# Fitting a nanobody to a helical site on a DUF7674 protein

The site on this DUF7674 family protein from Sphingobacterium posed a mixed chemical problem. Its helices presented a small nonpolar patch amid acidic, basic and neutral polar side chains, so a binder had to cover the patch while compensating nearby polar groups for lost water.

Target sequence: MKEEFLDEDYRDSITFQMGRFKRFIQQAIAKNDLNAFDVMVDFLTKNLPLVDKRVQNAVYLSFLGKLDFSENPDLKKRLGQHLGEAYTDIENYNNSPRNNRGTE

Starting nanobody: QVQLVESGGGLVQAGGSLRLSCAASGFTSNNYDAYWYRQAPGKEREWVAAIKSDGGTTEYADSVKGRFTISRDNAKNTVYLQMNSLKPEDTAVYYCYVTRSRGYWGQGTQVTVSA

Co-folded model of the target and the binder:
């Protein structure tokens, strides 16, 4: 268990910032705001390699994998190779009958 | 097994040039994106430049635009960083990072720019 996630004040700040960022990007997807979406892709692509794997997995599962592209599916293509494969892997896992955990 | 071997670092005077190389082995194709990062003493590692697997799309941090050029030679499976007009603030360990579905780091090469 990560020390940062056990610290209630620190955890609340990180969770709040991730939630605000996800909401902003989800709105950008709904409006087909290419600039905002591309800024998000660029930020993740450059910064995810710099954090440890536990943080990477949290961002993949709690942010990237929770994005809903149904209103503009072509935006998935703009994730690029690495993030796009990560999103697809999460999507396939969630849609498997034995592993369906989309109850959130 | 994937291996990244960086070379070309060293000591150079301000205004000078260096060319870094990152030789990638163990990939069965050239279908990977490549990046240079750097870490100055006492600072966090930062992104410097990127080149996508399509070979034509490049991107640079604002601090190096116009001075640094990333390129790749797919026949040699090698990624380059040409660094011109070097400044003391460019002093850092430079790291190659490549990714397809999984990411791999090189061990870094030291660049030191003296005033």

All structures and binding effects here were computed rather than measured, and may be mistaken. Numbering is sequential along each chain, not an antibody scheme. Each variant was built on and compared with the baseline, the best design up to that point.

## The loops facing target Gln81 and His82

The first variant changed binder Asn31 to Tyr, Ser53 to Leu, Tyr97 to Phe and Arg100 to Met. Tyr97 had rested on target Pro49, while the others grazed target Gln81, with Arg100 also near His82 and Glu85. The variant was predicted to bind less favorably than the baseline. No reliable pose emerged, and no single mutation could be blamed.

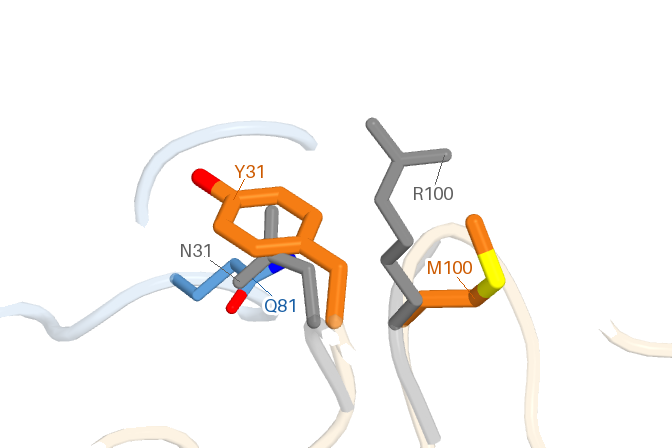
Arg100 to Met and Asn31 to Tyr overlaid on the earlier pose near target Gln81, with old side chains gray, new ones orange and target residues blue. Only one of the repeated predictions is pictured each time, with dashes for its possible hydrogen bonds; the text follows the consensus of the predictions, so the two can differ.

Next came Tyr35 to Ser, Thr99 to Tyr, Arg100 to Gly and Ser101 to Arg. Tyr35 had lain against target Thr45, Thr99 had hydrogen-bonded to target His82, and the other two had brushed His82 and Glu85. This variant likely ranked above the baseline, and replaced it. Ser35 made no steady contact, but Tyr99 spread across target Gln81, His82 and Glu85. Gln81 also gained a hydrogen bond from the Gly100 backbone and packing from binder Asp33. Broader coverage may have helped, though no mutation was isolated.

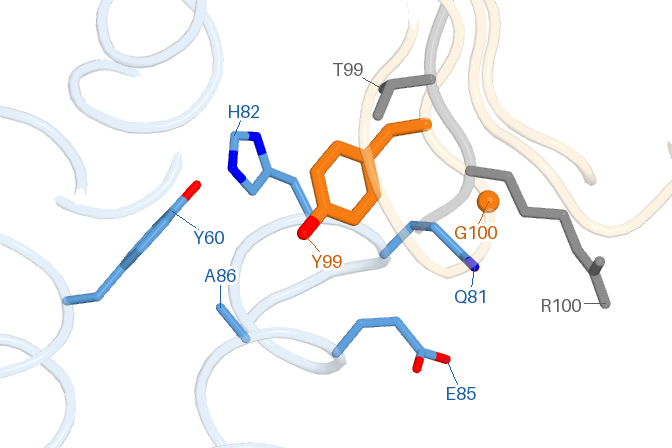
Thr99 to Tyr and Arg100 to Gly with target Tyr60, Gln81, His82, Glu85 and Ala86.

## The salt bridge to target Lys46

Another variant combined Asp33 to Ser, Glu59 to Val, Tyr97 to Arg and Arg101 to Gln. On the target, these had respectively touched Gln81, paired with Lys46, covered Pro49, and skimmed Glu85 and Asp89. It was dropped, being predicted to bind far worse. Its placement was uncertain, but losing a salt bridge and putting charge against proline were both plausible costs.

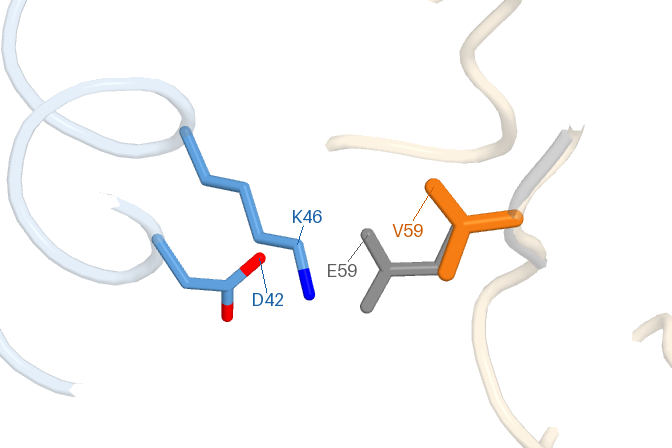
Glu59 to Val overlaid on the earlier pose, with target Asp42 and Lys46.

Glu59 to Pro altered only the CDR2 residue that paired with target Lys46 and sat near the like-charged Asp42. Predicted affinity sank far below the baseline, with no dependable pose. Proline removed the charge and may have distorted the backbone, apparently outweighing any relief from repulsion.

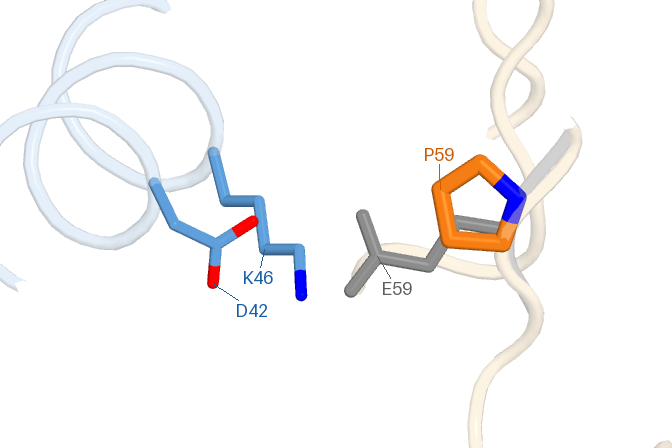
Glu59 to Pro overlaid on the earlier pose, with target Asp42 and Lys46.

## CDR1 and CDR3 along the target helices

Asp33 to Gln lengthened and neutralized a CDR1 side chain lying against target Gln81. The computed result was a probable impairment. Gln33 only skimmed target Thr45 and Gln81. Binder Asn31 gained a hydrogen bond to Gln81, but Gly100 lost its own and Tyr99 slipped off target Gln81 and Glu85, suggesting that Asp33 helped seat CDR3.

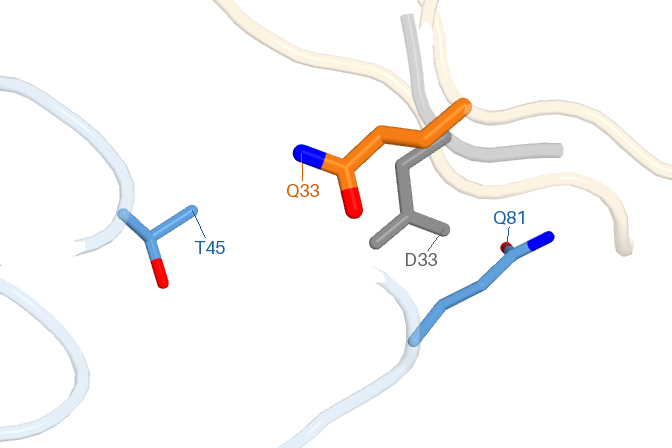
Asp33 to Gln with target Thr45 and Gln81.

Tyr99 to Glu replaced the CDR3 ring covering target Gln81, His82 and Glu85. In the modelled complex, this variant bound far less favorably than the baseline and could not be placed reliably. It probably suffered from losing aromatic surface and bringing an acid toward Glu85.

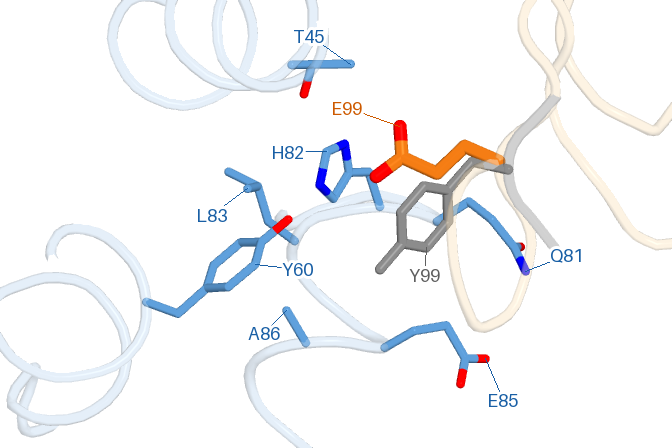
Tyr99 to Glu overlaid on the earlier pose, with target residues including Gln81, His82 and Glu85.

Tyr32 to Arg changed a CDR1 residue with no lasting target contact. The binder likely ranked above the baseline, and the mutation was carried forward. Arg32 itself only grazed target Gln81. Binder Asp33 traded packing on Gln81 for a backbone hydrogen bond, and Tyr99 shifted to target Thr45, bonding to its backbone. Added positive charge may have suited the nearby acidic surface.

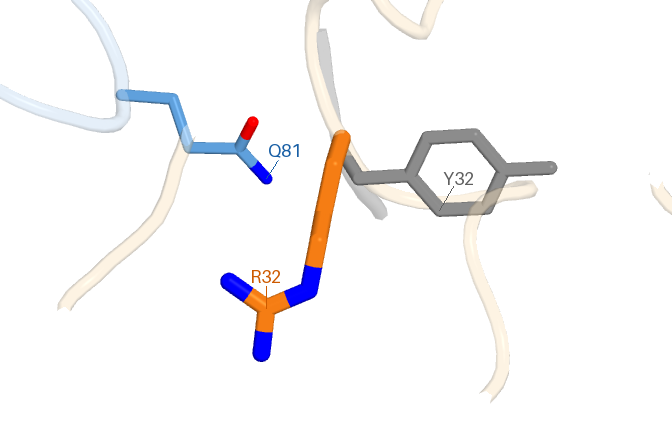
Tyr32 to Arg with target Gln81.

Glu59 to Tyr, Tyr97 to Val, Tyr99 to Thr and Arg101 to Tyr came together. Glu59 and Arg101 had formed salt bridges with target Lys46 and Asp89, while both tyrosines met target Pro49, and Tyr99 also Thr45 and His82. Predicted to bind far worse, the variant was discarded. No trustworthy pose remained, perhaps because two charge pairs and two packed rings were lost at once.

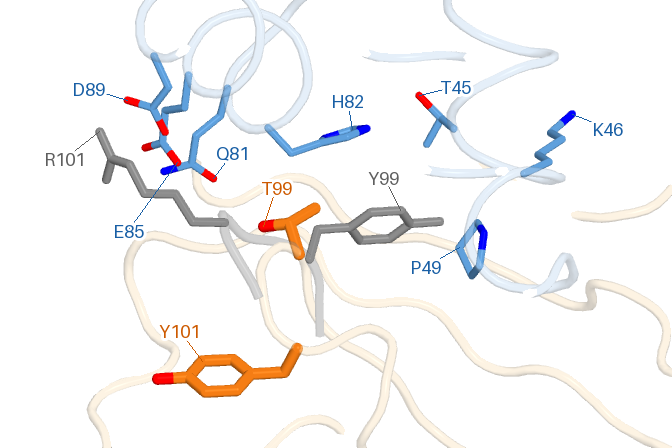
Tyr99 to Thr and Arg101 to Tyr overlaid on the earlier pose, with target residues including Thr45, His82 and Asp89.

The next variant carried Arg32 to Tyr, Asp33 to Ser, Tyr99 to Phe and Arg101 to Ser. The first two had contacted target Gln81, Tyr99 had bonded to target Thr45, and Arg101 had paired with target Asp89. Expected affinity fell far below the baseline. Without a settled pose the cause stayed unclear, although undoing Arg32 plausibly contributed.

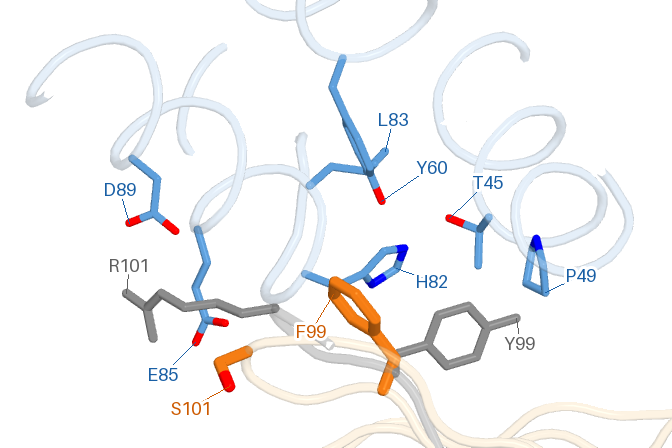
Tyr99 to Phe and Arg101 to Ser overlaid on the earlier pose, with target residues including Thr45, His82 and Asp89.

Arg32 to Ser shortened a side chain lightly touching target Gln81. The modelled effect was a probable loss. Ser32 touched Gln81 just as lightly, so the contacts did not explain it; longer-range attraction to arginine might have mattered.

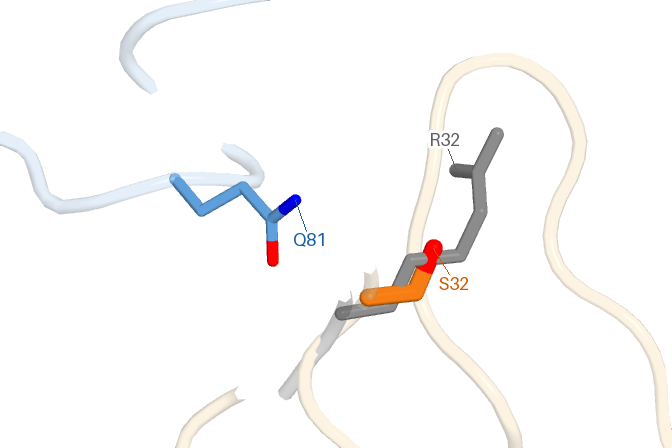
Arg32 to Ser with target Gln81.

## The aromatic rings around target Pro49

Tyr99 to Phe removed the hydroxyl from a residue that met target Thr45, Pro49 and His82 and bonded to the Thr45 backbone. Computed binding was less favorable than the baseline's. Phe99 still lay against Thr45 and His82 but lacked the hydrogen bond and the Pro49 contact, while binder Asp33 regained packing on target Gln81. The hydroxyl probably helped position the ring.

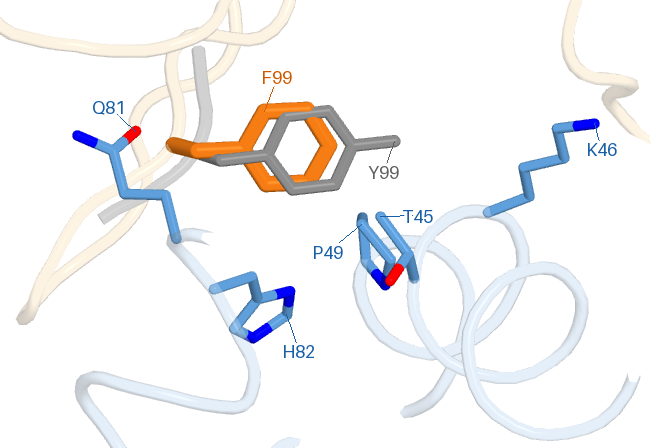
Tyr99 to Phe with target Thr45, Lys46, Pro49, Gln81 and His82.

Tyr97 to Leu exchanged the other ring on target Pro49 for a branched side chain. The binder likely ranked far below the baseline, and its pose was unresolved. Aromatic faces stack well on proline, so hydrophobicity alone was apparently insufficient.

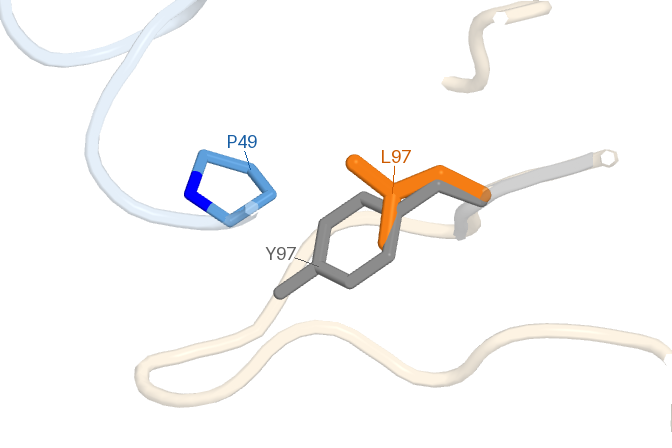
Tyr97 to Leu overlaid on the earlier pose, with target Pro49.

## The polar stretch from target Gln81 to Asp89

Arg32 to Asn, Asp33 to Glu, Ser53 to Asp and Gly100 to Leu were combined. The Asp33 backbone had bonded to target Gln81, which Arg32 and Ser53 grazed, and Gly100 had brushed target His82. This variant was dropped for weaker predicted binding. Binder Asn32, Glu33 and Tyr99 all hydrogen-bonded to Gln81, but Tyr99 left target Thr45 and Pro49. The more negative charge may have offset the new bonds.

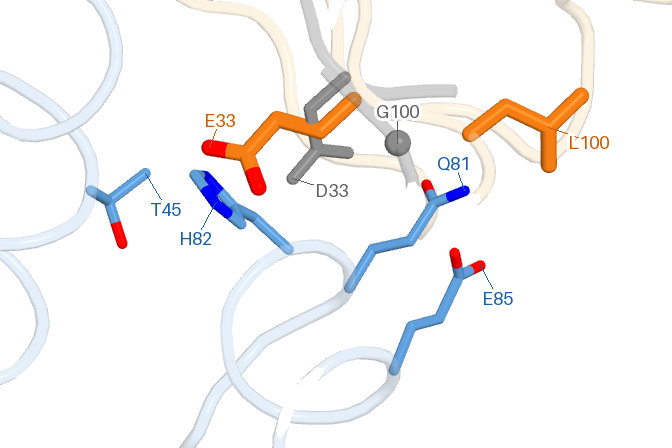
Asp33 to Glu and Gly100 to Leu with target Thr45, Gln81, His82 and Glu85.

Gly100 to Arg restored the starting residue where glycine had just reached target His82. Predicted affinity rose, and this became the baseline. Arg100 only skimmed target Glu85, but binder Arg32 formed a salt bridge with that acid, and Tyr99 moved onto it from target Thr45 and Pro49. Binder Asp33 also settled against target Gln81. The benefit seemed to come from charge and rearranged neighbors.

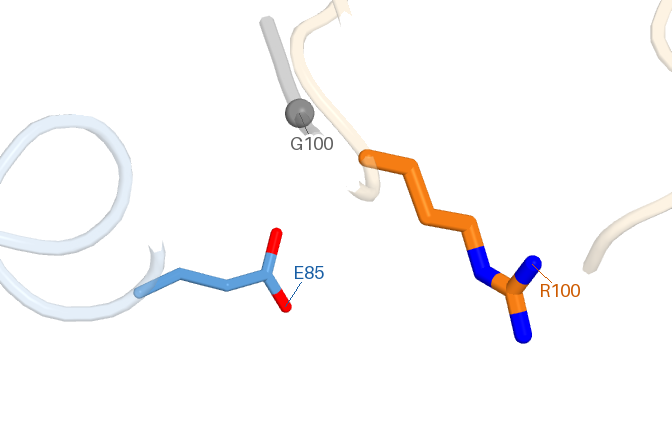
Gly100 to Arg with target Glu85.

Asp33 to Asn neutralized a residue that lay against target Gln81 and bonded to it through the backbone. The prediction was a large impairment, with no credible pose. Since both amides had fared worse here, the carboxylate probably mattered, perhaps by organizing the binder's loops; the contacts alone did not show why.

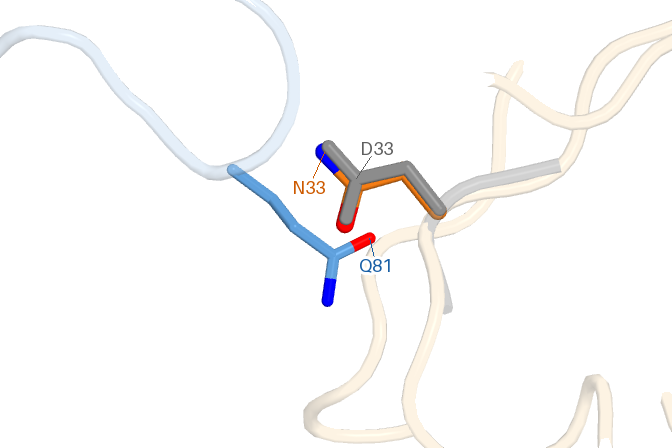
Asp33 to Asn overlaid on the earlier pose, with target Gln81.

Arg101 to Ser trimmed a residue whose backbone now hydrogen-bonded to target Glu85. The variant was predicted to bind about as favorably as the baseline, which was retained. Ser101 kept the same bond, suggesting that the side chain mattered little in this arrangement.

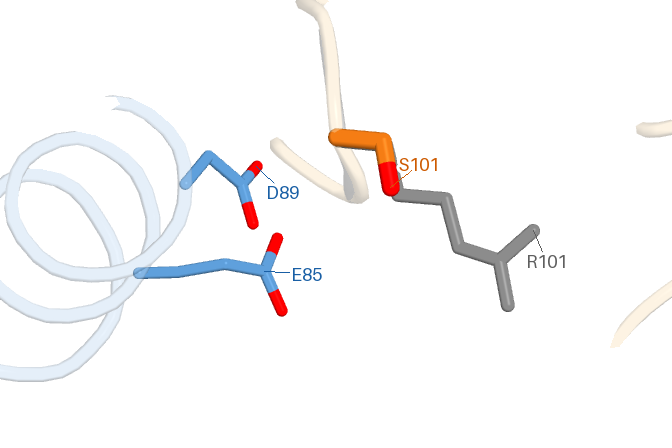
Arg101 to Ser with target Glu85 and Asp89.

## The whole interface

The best design was the Gly100 to Arg variant, predicted to bind far better than the start. Its net mutations were Tyr32 to Arg, Tyr35 to Ser, Thr99 to Tyr and Ser101 to Arg, and its interface was modelled with confidence.

Final sequence: QVQLVESGGGLVQAGGSLRLSCAASGFTSNNRDASWYRQAPGKEREWVAAIKSDGGTTEYADSVKGRFTISRDNAKNTVYLQMNSLKPEDTAVYYCYVYRRRGYWGQGTQVTVSA

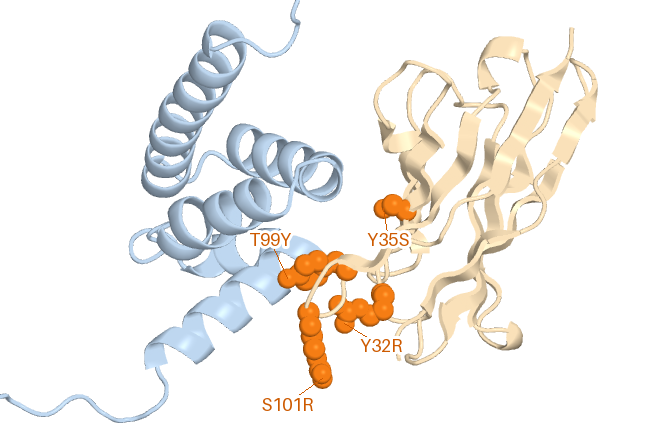
The final complex, with the target pale blue, the binder pale orange and side chains differing from the start as orange spheres.

The predictions favored aromatic cover for target Pro49 and Leu50, particularly binder Tyr97, supported by the untested framework residues Tyr37, Arg45 and Trp105. They also favored an acid at binder position 59 opposite target Lys46. Toward target Gln81, His82 and Glu85, the preferred binder residues were aspartate at 33, tyrosine at 99 and arginine at 32 and 100, while position 101 accepted arginine or serine. The changes they disfavored were leucine at 97, proline at 59, an amide at 33, glutamate or phenylalanine at 99, and loss of the positive charge at 32.